A lone phenylalanine stands out among the mostly charged and polar side chains of this site, which spreads across the strands of a sporulation protein from Bacillaceae.

Target sequence: MMLKDYLTKMKIGLPKTMVHLDRDVYVAGSVINGTIEIKGGLIKNKIKRYDIDLISTDTHDSIEETLNSHSVFCSLECCPNQTGKISFLLNVPDDIQHISNDFFNYSLSINIDFGNANNITQNVPILIDRH

Starting minibinder, 84 residues: GKIAFEVGDLLIKADVADNPNILPLEIFARVNIYRDGKRVNKLVIYKDENGDTKVSLTGPKVDVKVKDSDSLEEIVKKVVKALN

Predicted starting complex, target first:
């Protein structure tokens, strides 16, 4: 096993991600438009699947709920010293009966799966208003 | 359609696709597994390029044999057993 492969199994050499959203604040029924920027790691990787999950967390008991999810199987190459982009759309359910951020926190949970039990998870806080 | 059920101390919430035209592969169910109100696992049930039903977990790779006659509950129970 090469040193690069060992470091990747320890997640040191995995690609780095940055998520860009079109807005900081959304409303029920709106569409989240985002881009995942992926900077290549130490070795060539292939993205096998990615997931974008809209999660609510109750501020009192920390109970989580997944409000919507988008999953894509793919074969996207992620080469060292290169930056790739993935664009996504995710609907905010129009039947959210949660009141404003006073009772719930919302976030996008973004998972990128490279296979070999290697993955990157990033959480992005967002605001969903009552209107 | 959405369904929920329990396996031991786990709460399973699944979104089962009514229309399997999701590209590039057909996803039939997205399944979230919760313990004590926190999501501890996520899996996707899909048809592969050969038409075989497969399971894909976030992170760990699990080799679970799935039959066309298996219910969603049976598939989830197989996955939970394989993770142990």
């Amino acid at each position: 096993m090469m040193l690069k492969d060992y470091l990747t199994k320890m997640k040191i050499g995995l690609p780095k991600t940055m998520v860009h959203l079109d807005r900081d604040v959304y409303v029920a029924g709106s569409v989240i438009n985002g881009t995942i920027e992926i900077k290549g790691g130490l070795i060539k990787n292939k993205i096998k699947r990615y997931d974008i999950d809209l999660i609510s967390t109750d501020t009192h008991d920390s109970i989580e709920e997944t409000l919507n999810s988008h999953s894509v199987f793919c074969s996207l190459e992620c080469c060292p010293n290169q930056t790739g982009k993935i664009s996504f759309l995710l609907n905010v359910p129009d039947d959210i009966q949660h009141i404003s951020n006073d009772f719930f926190n919302y976030s996008l949970s973004i998972n990128i799966d490279f296979g070999n039990a290697n993955n990157i998870t990033q959480n992005v806080p967002i605001l969903i208003d009552r209107h | 359609g959405k369904i929920a059920f329990e396996v031991g101390d786990l709460l399973i919430k699944a979104d089962v696709a009514d229309n399997p035209n999701i590209l590039p592969l057909e996803i039939f169910a997205r399944v979230n597994i919760y313990r004590d109100g926190k999501r501890v696992n996520k899996l996707v049930i899909y048809k592969d390029e050969n038409g075989d039903t497969k399971v894909s977990l976030t992170g760990p790779k699990v080799d679970v044999k799935v039959k066309d006659s298996d219910s969603l509950e049976e598939i989830v129970k197989k996955v939970v057993k394989a993770l142990n």

Every verdict on binding here comes from a prediction, and the structures too are computed rather than measured. Each trial alters the running best, initially the starting minibinder, so replaced residues are always the binder's.

The first trial puts valine in place of Thr58, a loop residue that hydrogen-bonds to target Arg49 and rests against target Asn111. Is the variant a stronger binder or a weaker one?

Prediction: A weaker one. No reliable bound arrangement emerges. Valine has threonine's shape without its hydroxyl, so the hydrogen bond probably matters.

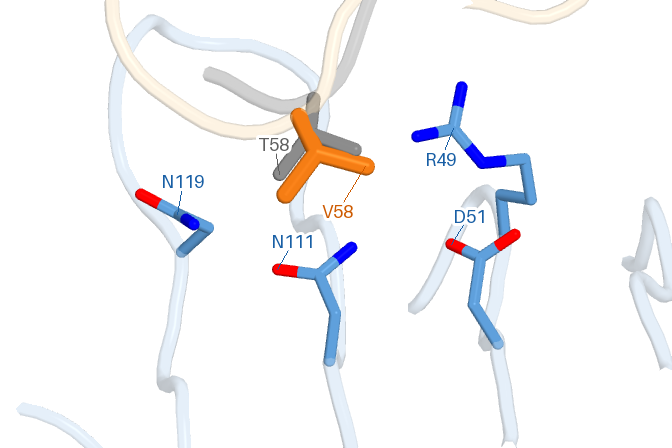
Valine (orange) in place of Thr58 (gray), with target Arg49 and Asn111 in blue. Here and below, any dashes link polar atoms that lie close in one sampled model; the discussion ignores those that don't recur across predictions.

Binder Tyr34, on strand 3, hydrogen-bonds to both the backbone and side chain of target Thr66. With arginine in its place, is binding better, worse or the same?

Prediction: Worse. The variant's placement is uncertain, but flexible arginine may be unable to reproduce bonds made by a hydroxyl on a rigid ring.

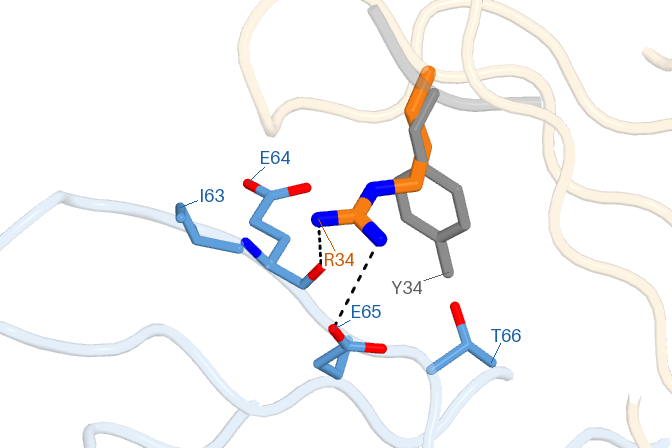
Arginine in place of Tyr34, with target Glu64, Glu65 and Thr66.

Next come alanine in place of Val44, which meets target Phe73 from strand 4, and alanine in place of Leu57, which grazes target Arg49 and Asp113 from strand 5. How does binding respond?

Prediction: It is impaired, and the complex cannot be modelled with confidence. Trimming these side chains could cost packing at the interface or within the binder, and neither replacement can be blamed alone.

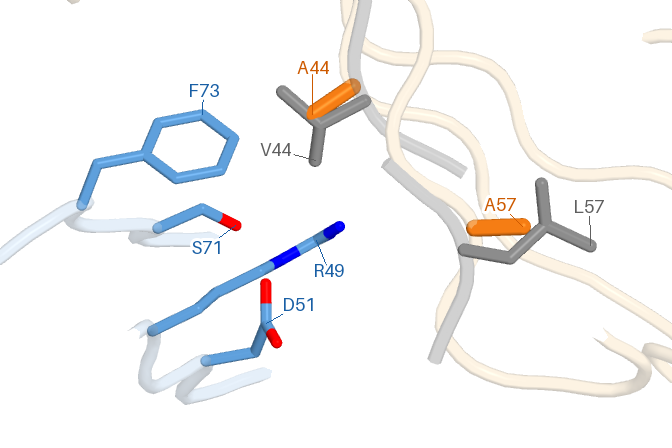
Alanines in place of Val44 and Leu57, with target Arg49 and Phe73.

With lysine in place of Leu57, which only brushes target Arg49 and Asp113, would the binder hold on more firmly?

Prediction: No, less firmly. No dependable model results, and leucine's faint contacts do not explain the loss. Its hydrophobic bulk may support the binder's own fold.

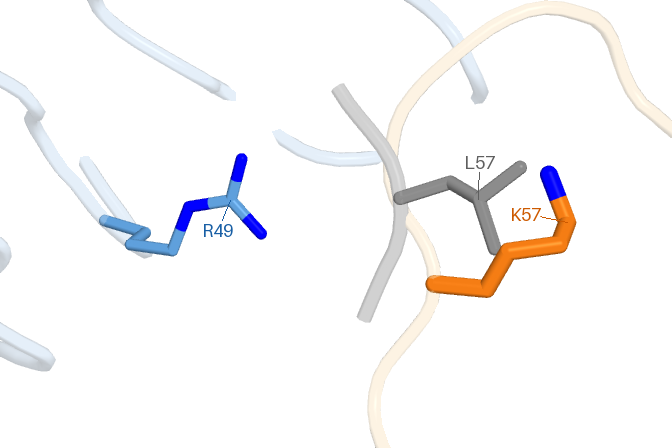
Lysine in place of Leu57, laid onto the earlier design's pose, with target Arg49.

Binder Pro60 sits in a loop and has no lasting contact with the target. Would glutamine in its place be worth keeping?

Prediction: Yes, binding improves greatly, and this becomes the running best. Gln60 only skims target Ala117, but binder Gly59 gains a backbone hydrogen bond to target Asp113. Binder Tyr34 and Val44 also settle against target Glu64 and Arg49, respectively. Removing proline's constraint probably lets the loop fit more closely.

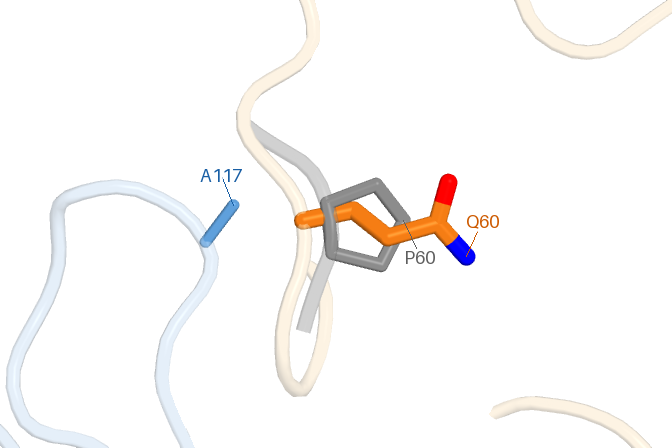
Glutamine in place of Pro60, with target Ala117.

On binder strand 4, Arg39 lies against target Asp53 in a salt bridge, while its backbone bonds to target Glu64. This trial puts asparagine in its place, and serine in place of Thr58, which hydrogen-bonds to target Arg49. Is the binder stronger or weaker?

Prediction: Much weaker, with no trustworthy placement. Neutral asparagine cannot make the salt bridge, and serine may loosen the loop, though their effects are not separated here.

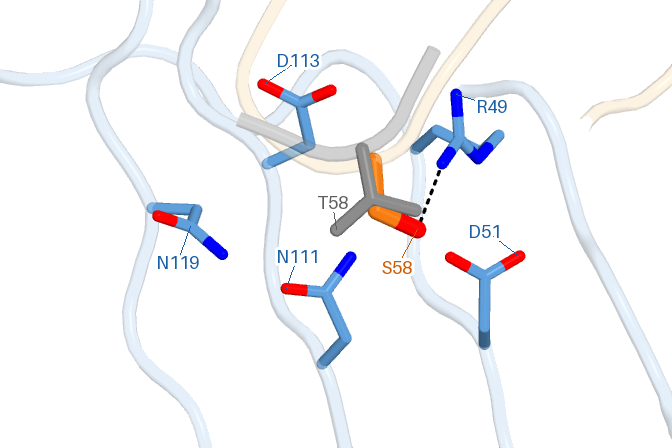
Serine in place of Thr58, with target Arg49, Asn111 and Asp113.

Now take glutamine in place of Lys13, whose salt bridge links strand 2 to target Glu65, and glutamine in place of Lys38, which touches target Glu64 from strand 4. Is binding better, worse or the same?

Prediction: Far worse. Gln13 loses steady contact, while Gln38 stays against target Glu64 and adds a bond to the backbone of target Ser62. Removing positive charge beside this acidic stretch is the likely cost, and either replacement could contribute.

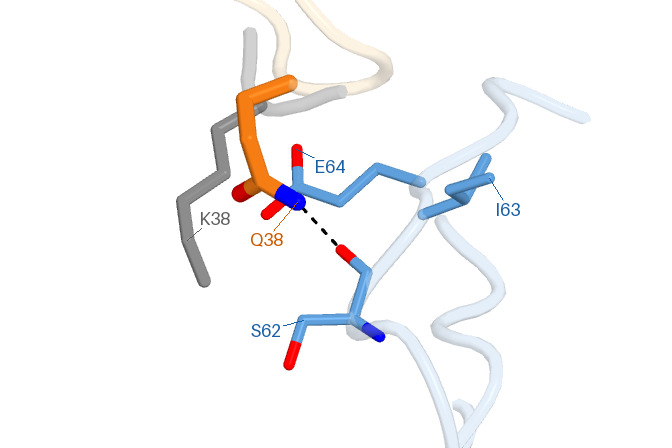
Glutamine in place of Lys38, with target Ser62 and Glu64.

Binder Asn32, on strand 3, rests on target Thr66. How would you characterise binding with phenylalanine in its place?

Prediction: Improved, so Phe32 is carried forward. The ring covers target Ser69 as well as Thr66, and binder Arg39 gains a hydrogen bond to that threonine. A broad side chain seems to fill the space above these small residues.

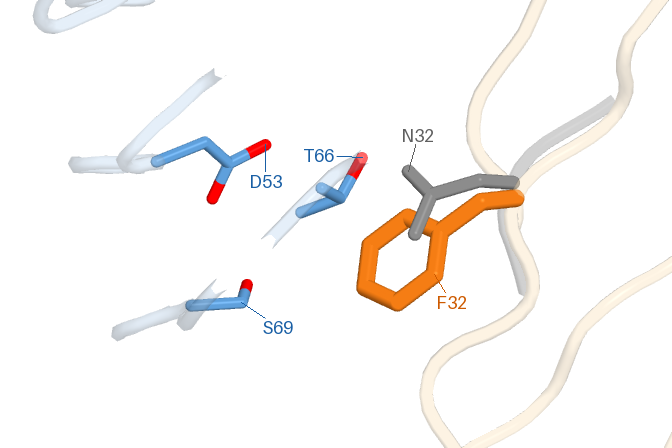
Phenylalanine in place of Asn32, with target Thr66 and Ser69.

Binder Val44 now nestles against target Arg49 and Phe73. Would glutamine in its place give a firmer hold?

Prediction: No, a far looser one. The bound arrangement is unresolved, but a longer, polar side chain plausibly suits the aromatic ring less well than compact valine does.

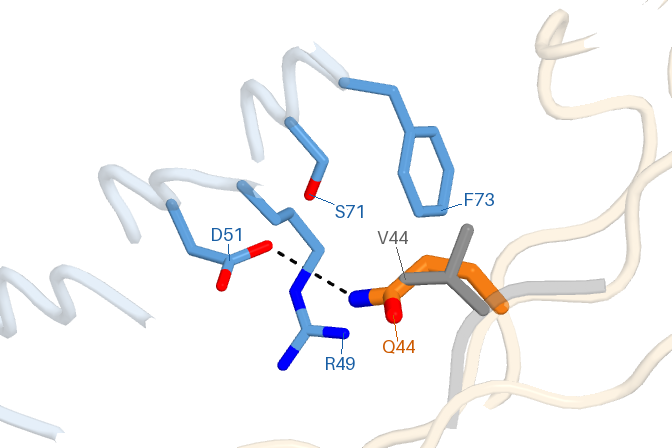
Glutamine in place of Val44, with target Arg49 and Phe73.

Binder Arg30, on strand 3, makes only glancing contact with target Ser69 and Ser71. Is histidine in its place worth adopting?

Prediction: Yes, binding improves, and His30 joins the running best. It lies against target Ser69 and hydrogen-bonds to target Ser71, while binder Leu25 comes back against target Phe73. The shorter polar ring appears to match the distance to the serines.

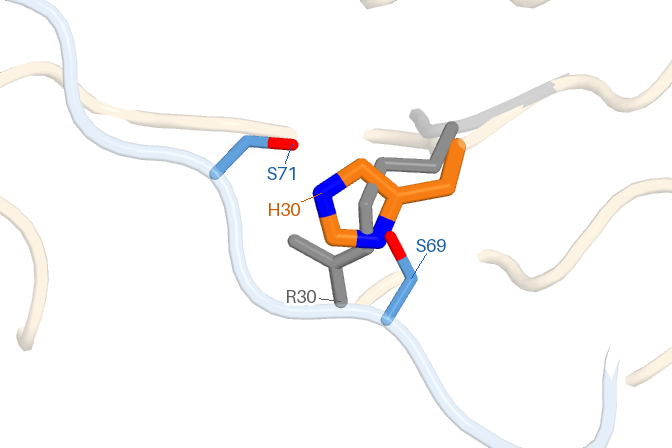
Histidine in place of Arg30, with target Ser69 and Ser71.

On strand 5, binder Ser56 touches target Phe73 and hydrogen-bonds to target Arg49 through both backbone and side chain. Does tyrosine in its place make a stronger binder or a weaker one?

Prediction: A much weaker one. Tyr56 presses against target Arg49, Phe73 and Asp113 but loses serine's hydrogen bonds. Binder Thr58 gains contacts with target Asp51 and Asn111, while binder Lys42 loses its packing against that aspartate. The ring probably crowds a closely fitted polar network.

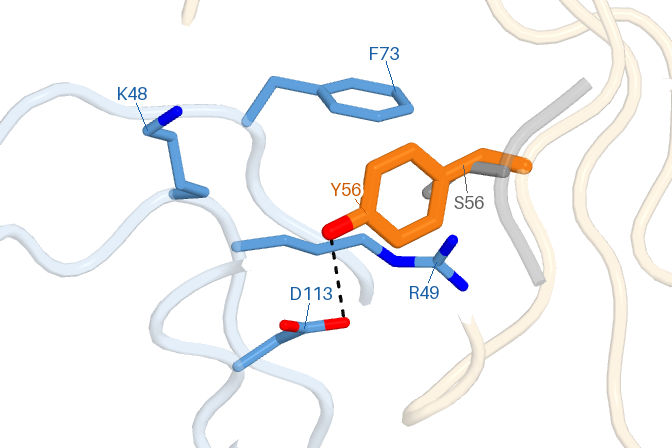
Tyrosine in place of Ser56, with target Arg49, Phe73 and Asp113.

This trial pairs glycine in place of Leu25, a loop residue touching target Phe73, with leucine in place of Val80, a helix residue without steady target contact. Is binding better, worse or the same?

Prediction: Better, and both replacements are kept. Neither new residue steadily touches the target, so contacts do not explain the gain. A more relaxed loop or a better-filled core is possible.

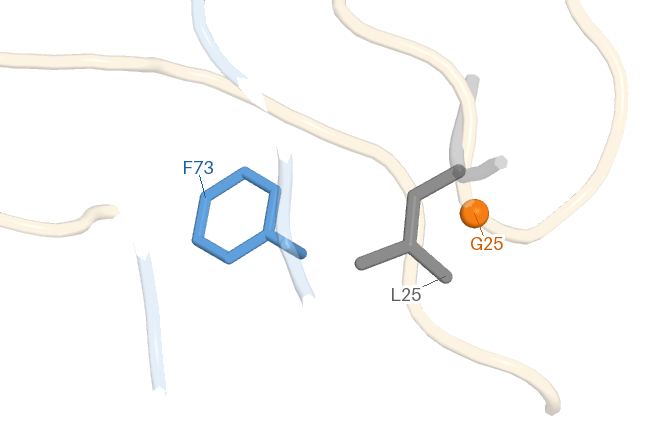
Glycine in place of Leu25, with target Phe73.

Binder Arg39 now hydrogen-bonds to target Thr66, besides its salt bridge to target Asp53 and backbone bond to target Glu64. What happens to binding with leucine in its place?

Prediction: It is impaired. Of these contacts only the backbone bond survives, and binder Tyr34 slips off target Glu65. Leucine's lack of charge and side-chain hydrogen bonding is the likely cause.

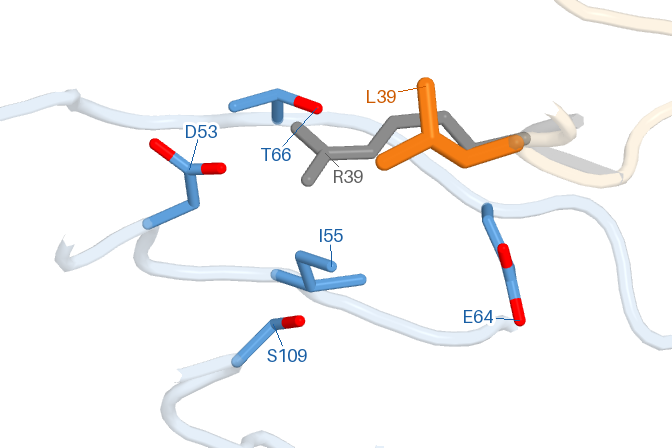
Leucine in place of Arg39, with target Asp53, Glu64 and Thr66.

Consider histidine in place of Tyr34, which lies along target Glu64 and Glu65 and bonds to Thr66, together with aspartate in place of Val44, which touches target Arg49 and Phe73. Would the grip be firmer?

Prediction: No, much less firm. His34 merely grazes target Glu64. Asp44 forms a salt bridge with target Arg49 but sits near the negative target Asp51, and binder Lys42 ends up near that positive arginine. Binder His30, Lys42 and Ser56 also lose contacts. Repulsion and lost bonds probably outweigh the new bridge, with each replacement's share unknown.

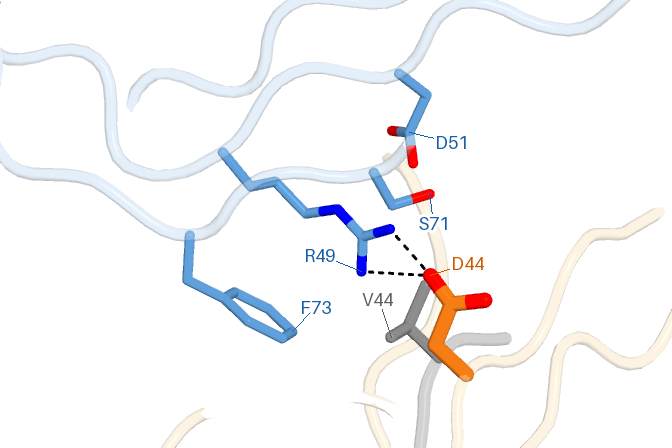
Aspartate in place of Val44, with target Arg49, Asp51 and Phe73.

Binder Gly59 bonds to target Asp113 through the loop's backbone. Would serine in its place be worth keeping?

Prediction: No, binding declines sharply. Ser59 touches and hydrogen-bonds to target Asn119, and binder Thr58 meets target Asn111. However, the backbone bond disappears, as does the packing of binder Lys42 against target Asp51. A side chain here may reshape the loop.

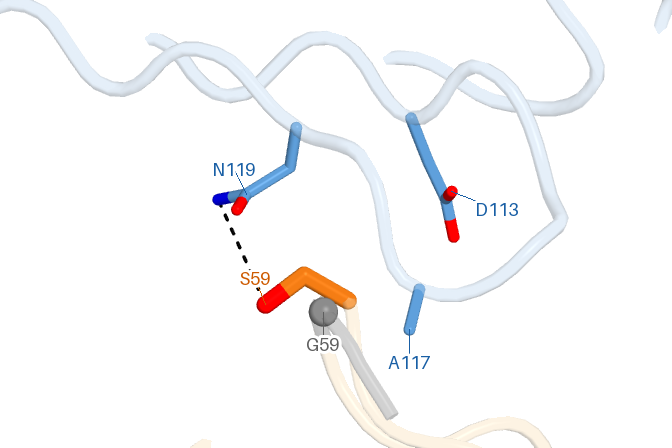
Serine in place of Gly59, with target Asp113 and Asn119.

Next, arginine goes in place of Lys38, which leans on target Glu64, and lysine in place of Arg39, which engages target Asp53, Glu64 and Thr66. Is this binder stronger or weaker?

Prediction: Weaker. Arg38 only brushes target Ser62 and Glu64. Lys39 keeps the salt bridge and backbone bond but loses packing against target Asp53 and the bond to target Thr66. Since charge is unchanged, shape seems to matter at one or both positions.

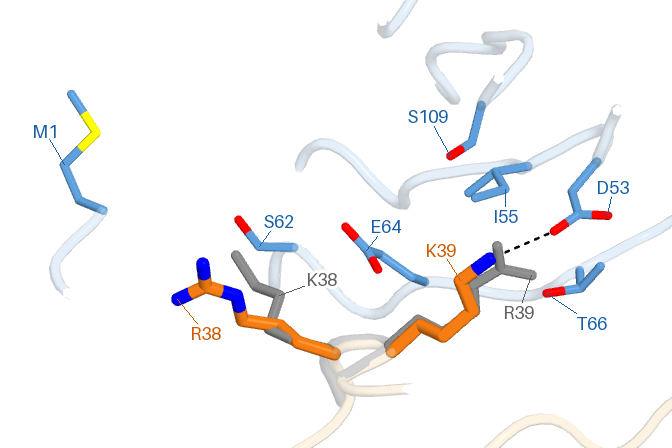
Arginine in place of Lys38 and lysine in place of Arg39, with target Asp53, Glu64 and Thr66.

With asparagine in place of Gly59, the backbone partner of target Asp113, is binding better, worse or the same?

Prediction: Worse. Asn59 just reaches target Asn119, and both the backbone bond and the packing of binder Lys42 against target Asp51 are lost again. This suggests the loop needs a conformation that comes most easily to glycine.

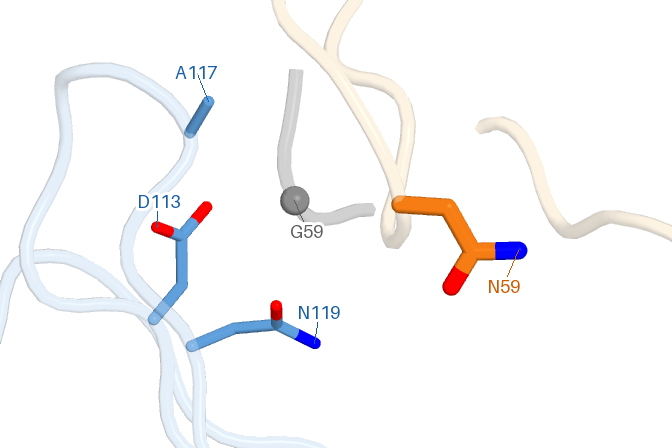
Asparagine in place of Gly59, with target Asp113 and Asn119.

How would you characterise binding with threonine in place of Lys38, which lies against target Glu64?

Prediction: Essentially unchanged, and the running best keeps Lys38. Thr38 makes only faint contact with target Glu64, so neither length nor charge seems essential here. That hints that Lys13 matters more in the paired glutamine trial.

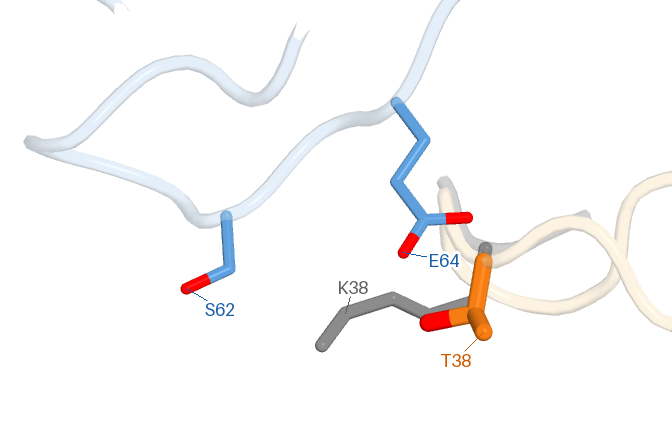
Threonine in place of Lys38, with target Ser62 and Glu64.

Binder Thr58 still hydrogen-bonds to target Arg49. With lysine in its place, would the binder hold on more firmly?

Prediction: No, far less firmly. Lys58 only skims target Arg49 and Asp113, and binder Lys42 loses its packing against target Asp51. As with valine, the missing hydroxyl is a likely cause, perhaps compounded by positive charge beside an arginine.

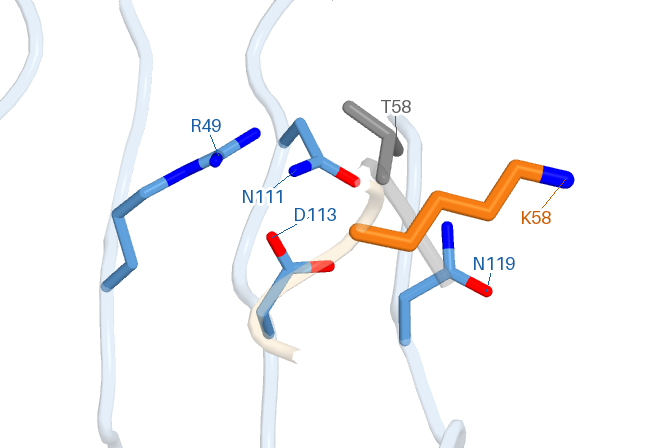
Lysine in place of Thr58, with target Arg49 and Asp113.

The overall best design carries Gly25, His30, Phe32, Gln60 and Leu80, and is predicted to bind far better than the start, with a confidently modelled interface.

Final sequence: GKIAFEVGDLLIKADVADNPNILPGEIFAHVFIYRDGKRVNKLVIYKDENGDTKVSLTGQKVDVKVKDSDSLEEIVKKVLKALN

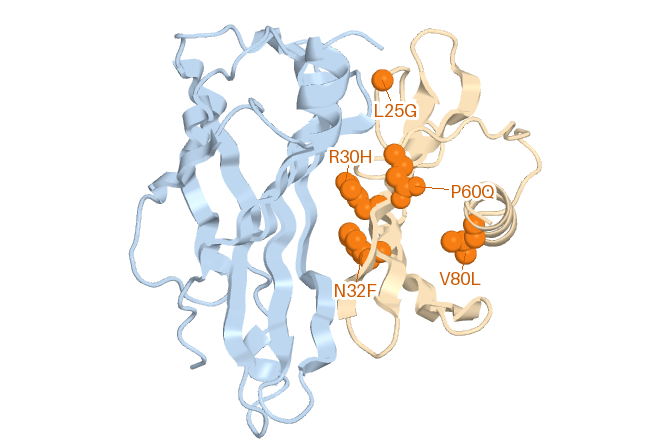
The final complex, with the target pale blue, the binder pale orange and side chains that differ from the start as orange spheres.

The predictions favor a binder that meets this target's acidic residues with well-placed positive charges. Binder Lys13 pairs with target Glu65, binder Arg39 with target Asp53, and binder Lys42, never itself varied, with target Asp51 and Asp53. Binder position 38 appears more tolerant.

Along binder strand 3 they favor rings: histidine at 30 to bond with target Ser71, phenylalanine at 32 to cover target Thr66 and Ser69, and tyrosine at 34 to bond with target Thr66. Target Phe73 is met by the hydrophobic surfaces of binder Ile27, Val44 and Tyr46. Near target Arg49 and Asp113, the preferred binder has small hydroxyl side chains at 56 and 58, glycine at 59, and glutamine rather than proline at 60, with leucine retained at 57.

What the predictions disfavor in the binder is polarity at 44, bulk at 56, loss of the hydroxyl at 58, a side chain at 59, and giving up arginine at 39.